# Designing a nanobody against a viral junction endonuclease

The target is the crossover junction endodeoxyribonuclease of Sulfolobus islandicus rod-shaped virus 1.

Target sequence: MNIRQSGKYYEYKTLEILEKNGFKALRIPVSGTGKQALPDLIATKNNTIYPIEVKSTSKDVVTVRNFQIEKLFKFCEIFNFCECHPLVTVYYKKYKIVIVYELSQDVRTKEKIKFKYGINS

Starting nanobody, numbered sequentially along the chain: QVQLVETGGGLVQPGGSLRLSCAASGFTVSNYTMGWARQVPGKGLEWVSRIDLVDTIQYQDSVKGRFTISRDNAKSTVYLQMNSLKPEDTAVYYCAKIYLGDGFENALWGQGTQVTVSS

Predicted starting complex, target first:
Amino acid sequence: MNIRQSGKYYEYKTLEILEKNGFKALRIPVSGTGKQALPDLIATKNNTIYPIEVKSTSKDVVTVRNFQIEKLFKFCEIFNFCECHPLVTVYYKKYKIVIVYELSQDVRTKEKIKFKYGINS
Amino acid sequence: QVQLVETGGGLVQPGGSLRLSCAASGFTVSNYTMGWARQVPGKGLEWVSRIDLVDTIQYQDSVKGRFTISRDNAKSTVYLQMNSLKPEDTAVYYCAKIYLGDGFENALWGQGTQVTVSS
């Protein structure tokens, strides 16, 4: 219960932050299998769709595997009529903040990607 | 056409202030992480400050408390207010539209503006 509640908690925290910043957003429930090519959240702002993978960590770094990134890009392939920008958001528990990481196409060739708290890491 | 144009650089004495502006066109500034980097003479590029899609701000340690990043989405402009300037802040400052992952290769850059802090 705590692990499932913790993941859902950070998804709702991220939703709140997005909405405070002018996004319209919703959470995609992961009933059953939960991970079959669906983002954790979808947000929109200024004619752009943002499929989002939500992460949280008690460390200064989190590693995300390729399949978690690729599902976001695959989701974007459905929306050829507008801009679609895949995001990873990381809630850094130590600092109680969310940092948003916008993904470029070149990350699709990597097996894993590290997201670090510091600006010059 | 996507374009970033920096202004506001110049020569200033130590302890002085400058405000850099970055006018963006061809995209919606609030849809992207924006930031400032600098090229210090004889050294590589380094990130100075970043503001992301949810207004989370980061600074490198050497400028924290002295520099302030902000943006005005209505004017499509990003600012860097630089106070208490030091000779080591001398650099070409670049505005950037930042994509995540690897370093500086994935950013869109302006032409840069020179900041010189000298007695």

All structures and binding effects here are computed rather than measured, and only experiments could confirm them.

## The three CDR loops

What do Y32Q, D52Y, D55L and N106H together do to the starting binder's affinity?

Result: They sharply lower predicted affinity. In CDR1, Gln32 loses the tyrosine's hydrogen bonds to target Glu83 and His85. In CDR2, Tyr52 trades a bond to the target Val100 backbone for packing against target Ile99 and Tyr101, while Leu55 settles against target Asn21. In CDR3, His106 loses the bond to target Asp106. The new contacts apparently cannot replace the lost ones.

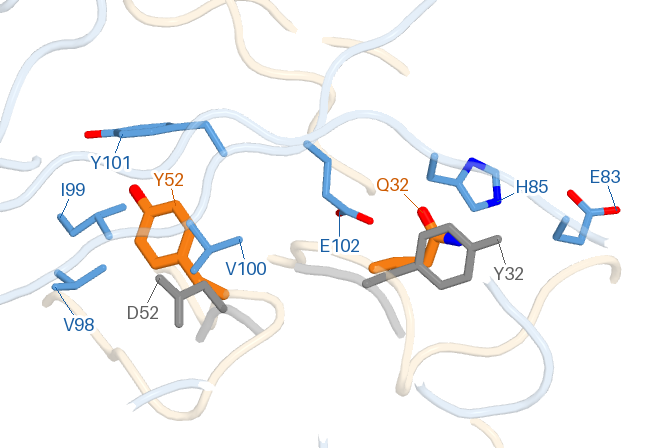
D52Y and Y32Q, with old side chains gray, new ones orange, and target residues including Glu83, His85 and Val100 blue. Only one of the repeated predictions is pictured each time, with dashes for its possible hydrogen bonds; some don't hold up in repeat predictions, and the text doesn't count them.

Suppose L100Q is present in CDR3. Does the nanobody become a poorer binder?

Result: No, it is predicted to be a better one, and this design becomes the running best. Leu100 pairs its backbone with that of target Glu102 and touches target Phe115. Gln100 keeps both contacts, adding packing against target Tyr101 and backbone bonds to target Ser104. Fuller backbone pairing may explain the gain.

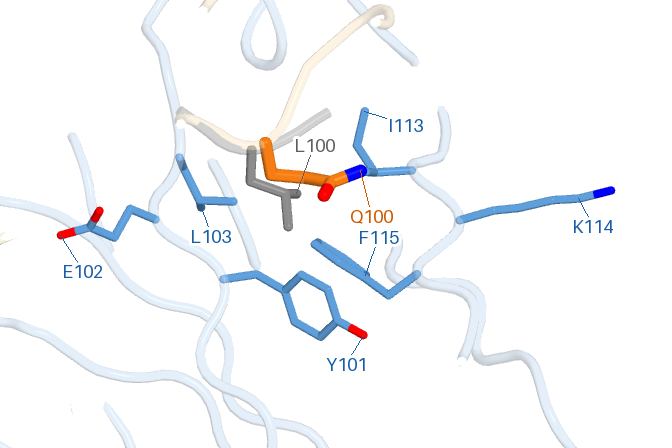
L100Q beside target Tyr101, Glu102 and Phe115.

True or false: with Q58F in CDR2, the design binds less tightly than the running best?

Result: Probably true, by prediction. Gln58 lies against target Ile99 and Ile119, and the ring extends this contact to target Tyr117 and Gly118. However, binder Trp47 and Arg50 lose hydrogen bonds, so fitting the ring may disturb its neighbours.

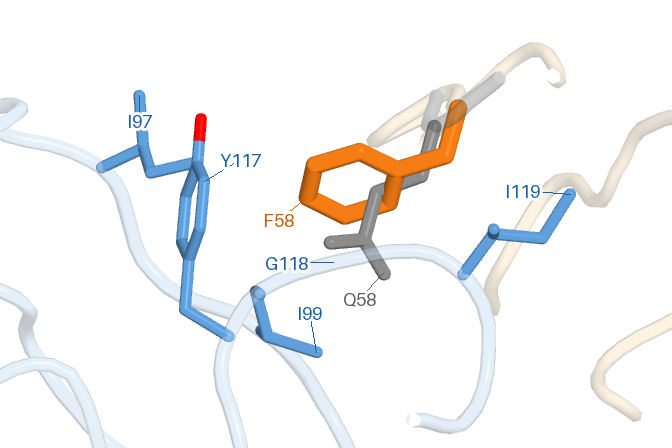
Q58F beside target Ile99, Tyr117 and Ile119.

Would N31E, V54N, Q58L and Y99F tighten or loosen the grip on the target?

Result: They greatly loosen the predicted grip. Beforehand, binder Asn31 bonds to target Asn46, Thr48 and Tyr50, and binder Val54 rests on a largely hydrophobic patch around target Ile17 and Leu18. A charge at the first site and a polar group at the second could be costly, but this design cannot be placed reliably, so its contacts offer no explanation.

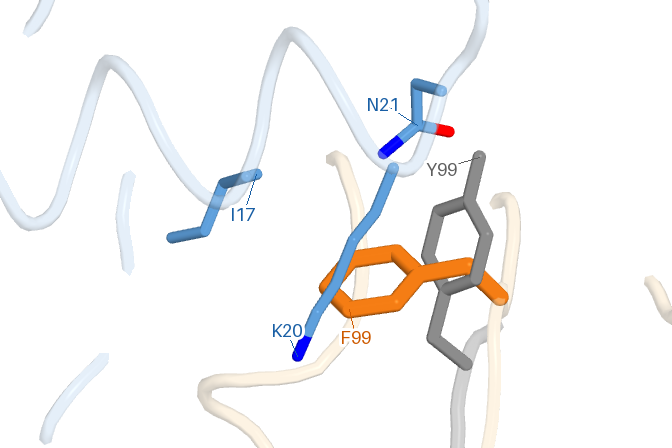
Y99F, with the old binder overlaid on the new pose and target Ile17, Lys20 and Asn21 drawn.

## CDR1, CDR3 and neighbouring sites

In which direction do Y32H, Q100F, G101Y and G103Y shift affinity?

Result: Slightly upward in the prediction, making this design the running best. His32 bonds to target Glu102 instead of Glu83 and His85. Phe100 preserves the backbone pairing and adds target Ile113 to its hydrophobic contacts. Binder Tyr101 leans on target Val107 and Lys110, offering surface that glycine lacks, while binder Tyr103 only grazes the target. The loss of binder Asp102's salt bridge to target Lys110 may offset some of this packing.

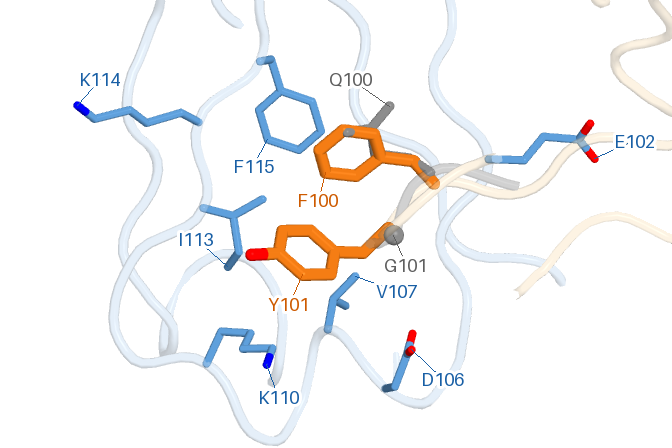
Q100F and G101Y beside target Val107, Lys110, Ile113 and Phe115.

Does a design with T28L, H32Y, T33Y and Y103V gain or lose affinity against the running best?

Result: It loses a great deal of predicted affinity. Leu28 still touches target Asn46, and Val103 makes no lasting contact. Tyr32 regains target Glu83 and His85, and Tyr33 meets target Val100, but both positions give up hydrogen bonds to target Glu102. Depriving that glutamate of partners may contribute.

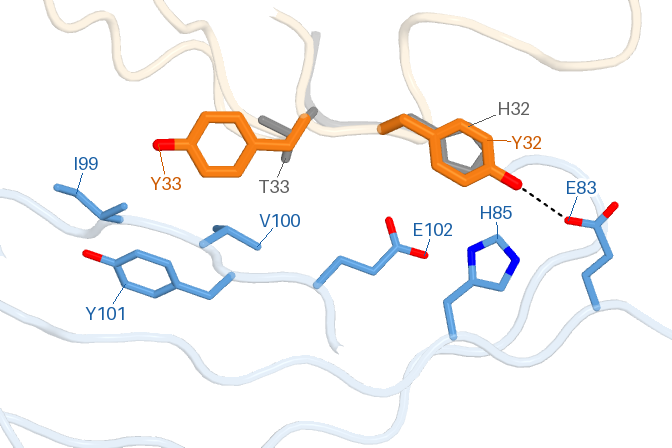
H32Y and T33Y beside target Glu83, His85, Val100 and Glu102.

What does F104L in CDR3 do to affinity?

Result: It probably lowers modelled affinity. Phe104 only brushes target Asn120, and Leu104 only brushes target Ser121, which explains little. The cost may be indirect, since binder Ser30, Trp47 and Arg50 lose hydrogen bonds, although other bonds form.

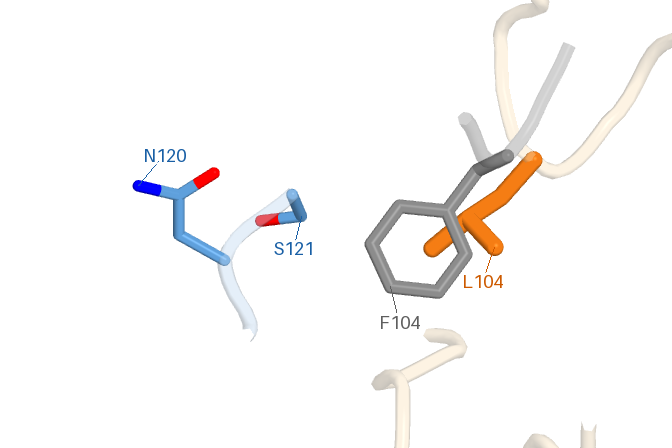
F104L near target Asn120 and Ser121.

Suppose H32Y, D55G, Y101G and Y103S are present. Is the nanobody a poorer binder?

Result: Yes, it is predicted to be slightly poorer. Tyr32 bonds to target His85 rather than Glu102. Gly101 gives up packing against target Val107 and Lys110 and a backbone bond to target Ser104, a plausible cost. Binder positions 55 and 103 have little contact before or after.

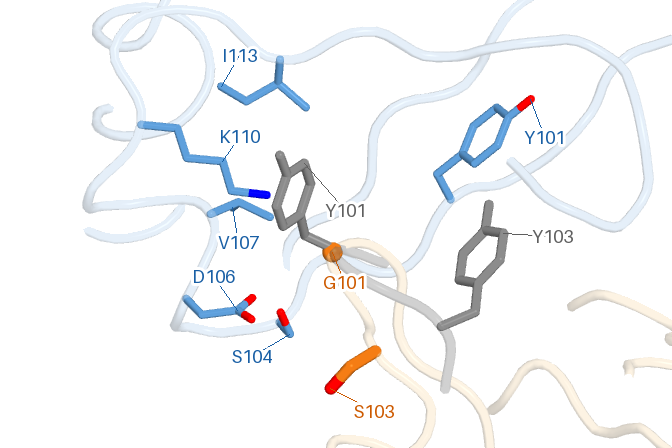
Y101G and Y103S with target Ser104, Val107 and Lys110.

## CDR2 and the surrounding loops

True or false: with T28S, I57T, Q58L and F104L, the design binds less tightly than the running best?

Result: False; it is predicted to bind more tightly, and all four swaps are carried forward. Ser28 hydrogen-bonds to target Asn46, which threonine merely touches. Leu58 adds target Tyr117 and Gly118 to glutamine's contacts, while Thr57 and Leu104 make no stable contact. Leucine covers the same patch as the earlier Phe58 and may fit more easily, but no swap can be credited alone.

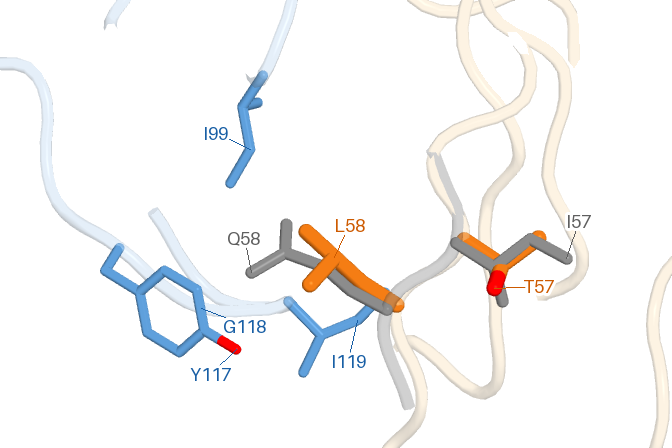
Q58L and I57T with target Ile99, Tyr117, Gly118 and Ile119.

Would H32Y, D52N, D55G and Y103D tighten or loosen the grip?

Result: They loosen the modelled grip considerably. Asn52, though similar in size to aspartate, loses the bond to the target Val100 backbone. Tyr32 bonds to target Glu83 instead of Glu102, Asp103 loses the tyrosine's contact with target Ser121, and Gly55 stays peripheral. Binder Leu53 also slips off target Leu87 and Val100, suggesting that Asp52 helps seat CDR2.

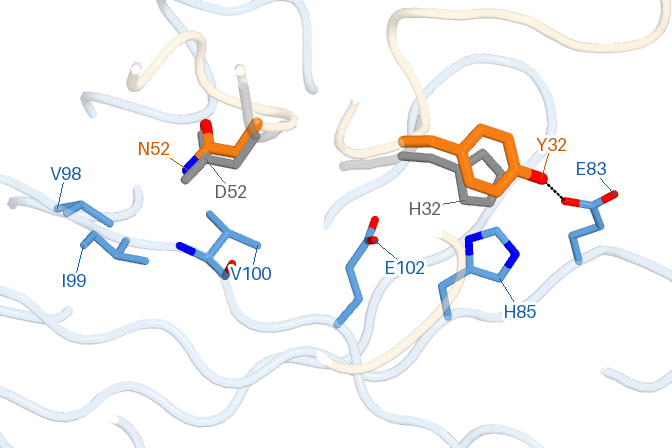
H32Y and D52N beside target Glu83, His85, Val100 and Glu102.

Which way do H32F, V54I, Y101P and Y103G shift affinity?

Result: Downward; affinity is expected to drop. Phe32 keeps histidine's packing, but its ring cannot hydrogen-bond to target Glu102. Pro101, which has no backbone NH, loses the bond to target Ser104 as well as contact with target Lys110. Gly103 scarcely reaches target Ser121. Ile54 adds contact with target Val98, apparently too little to compensate.

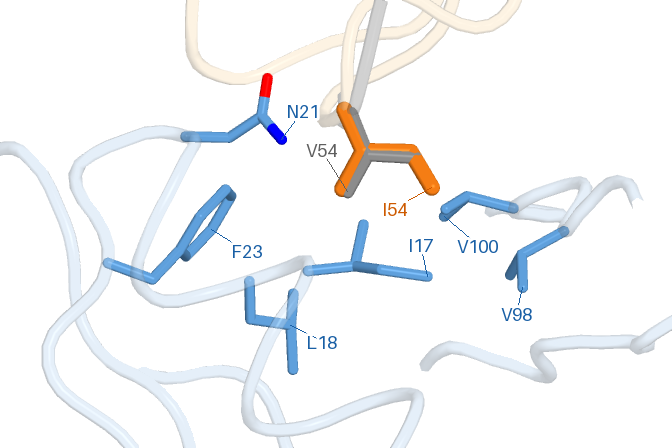
V54I among target Ile17, Leu18, Asn21, Val98 and Val100.

## CDR2 and CDR3 along the target's strands and helices

Does the design with D55G, F100I, Y101G and Y103T gain or lose affinity?

Result: It loses predicted affinity. Ile100 retains the backbone pairing but exchanges target Ile113 and Ser121 for Leu103. Gly101 and Thr103 shed the tyrosines' packing, while Gly55 remains at the margin. Removing these CDR3 rings together may leave too little surface buried.

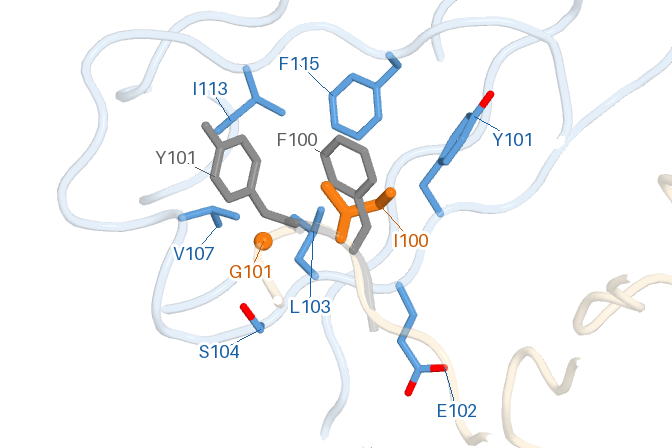
F100I and Y101G beside target Leu103, Val107, Ile113 and Phe115.

What does D55G alone do to affinity?

Result: It leaves predicted affinity about unchanged, and the running best keeps Asp55. Both aspartate and glycine only skim target Asn21. This suggests that the losses in earlier designs containing D55G come mainly from their other swaps.

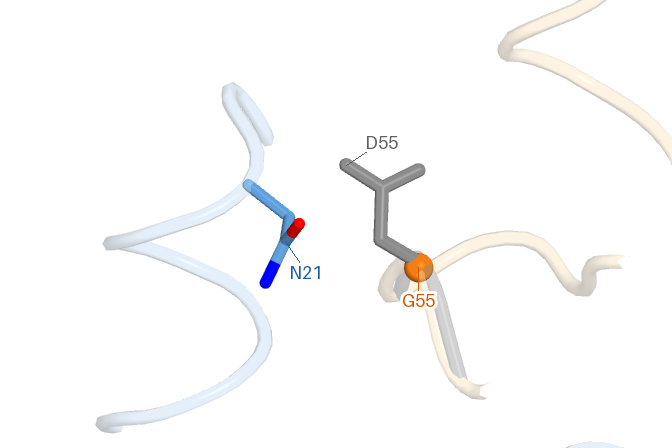
D55G near target Asn21.

Suppose R50L is present in CDR2. Does the nanobody bind more poorly?

Result: Yes, it is predicted to. Arg50 bonds to target Ser121 and the backbones of target Gly118 and Ile119. Leucine preserves only the packing against Ile119, so arginine's long reach and hydrogen-bond donors appear to matter. Binder His32 also loses its hold on target His85 and Glu102.

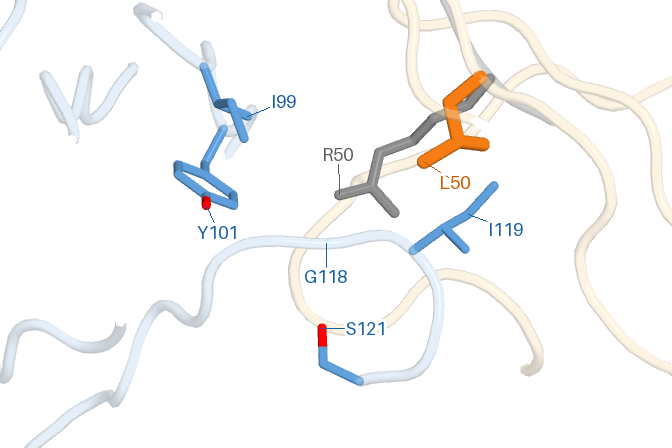
R50L beside target Gly118, Ile119 and Ser121.

True or false: with D55G, I98V, F100V and Y101G, the design binds less tightly than the running best?

Result: False; computed binding is roughly equal, and the running best stays. Gly55 and Val98 remain marginal. Val100 keeps the backbone pairing and contact with target Tyr101 and Phe115, while Gly101 loses the tyrosine's packing. New bonds from binder Asn31 might compensate, but they also appear in the weaker design containing F100I, so the contacts do not explain the difference.

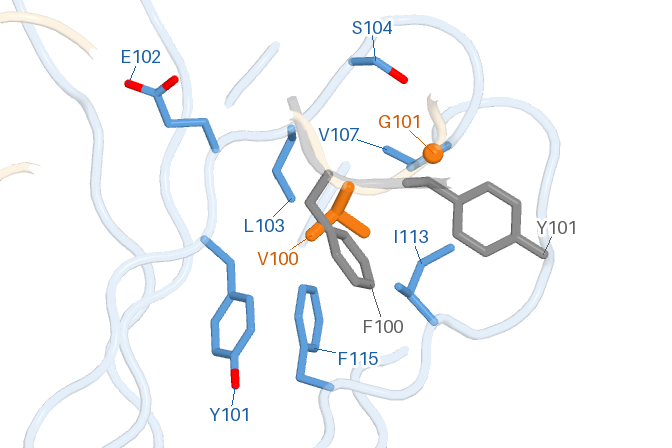
F100V and Y101G beside target Tyr101, Glu102, Ser104 and Phe115.

Would V54M in CDR2 tighten or loosen the grip?

Result: It slightly loosens the predicted grip. Methionine keeps valine's contacts with target Ile17, Leu18 and Val100 and also reaches target Thr14 and Val98. Meanwhile, binder Tyr99 and Asn106 lose packing against target Ser104. The longer chain may nudge the binder aside or cost more to hold still.

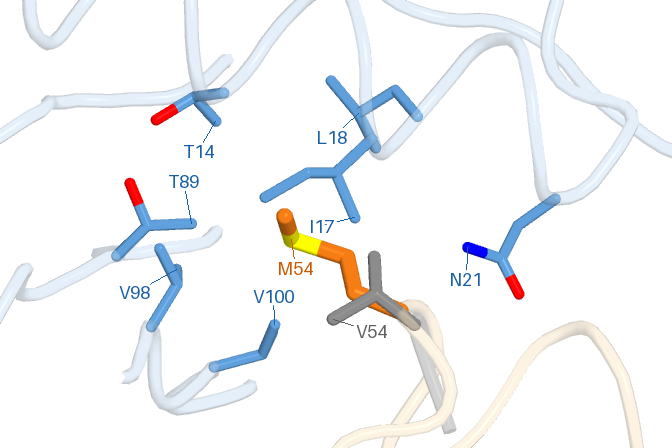
V54M among target Thr14, Ile17, Leu18, Val98 and Val100.

## The whole interface

The best design overall carries T28S, Y32H, I57T, Q58L, L100F (by way of glutamine), G101Y, G103Y and F104L, and is predicted to bind far better than the start.

Its sequence: QVQLVETGGGLVQPGGSLRLSCAASGFSVSNHTMGWARQVPGKGLEWVSRIDLVDTTLYQDSVKGRFTISRDNAKSTVYLQMNSLKPEDTAVYYCAKIYFYDYLENALWGQGTQVTVSS

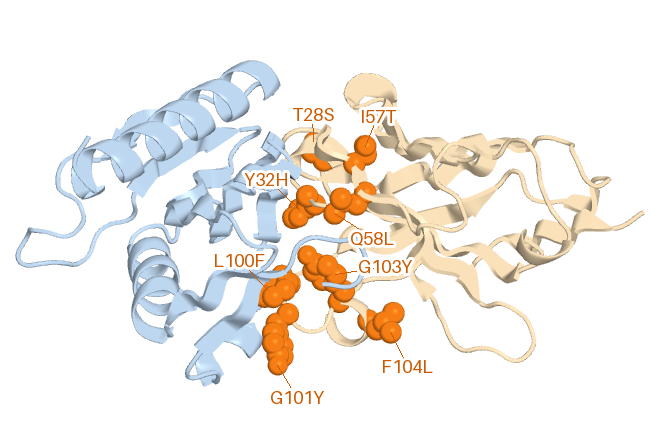
The final complex, with the target pale blue, the binder pale orange and side chains that differ from the start as orange spheres.

In CDR2, the predictions favor polar anchors beside modest hydrophobic side chains. Binder Arg50 bonds to the target's C-terminal stretch, and binder Asp52 to the target Val100 backbone. Binder Leu53 and Val54 cover the patch around target Leu18, Phe23 and Val100, while binder Leu58 rests against target Ile99 and Ile119.

In CDR1, they favor hydrogen bonding: Ser28, Ser30 and Asn31 toward target Asn46, and His32 toward target Glu102, although the CDR1 swaps are only tested in groups. In CDR3, they favor backbone pairing from position 100 to target Glu102 and Ser104. Several side chains support that pairing, and the aromatic rings at binder positions 100 and 101 add packing without appearing essential.

The predictions argue against replacing binder Arg50 with leucine and, from grouped swaps, against disturbing Asp52 or the bonds to target Glu102. They also lean against methionine at binder position 54 and probably phenylalanine at 58, both of which touch more of the target without improving predicted binding.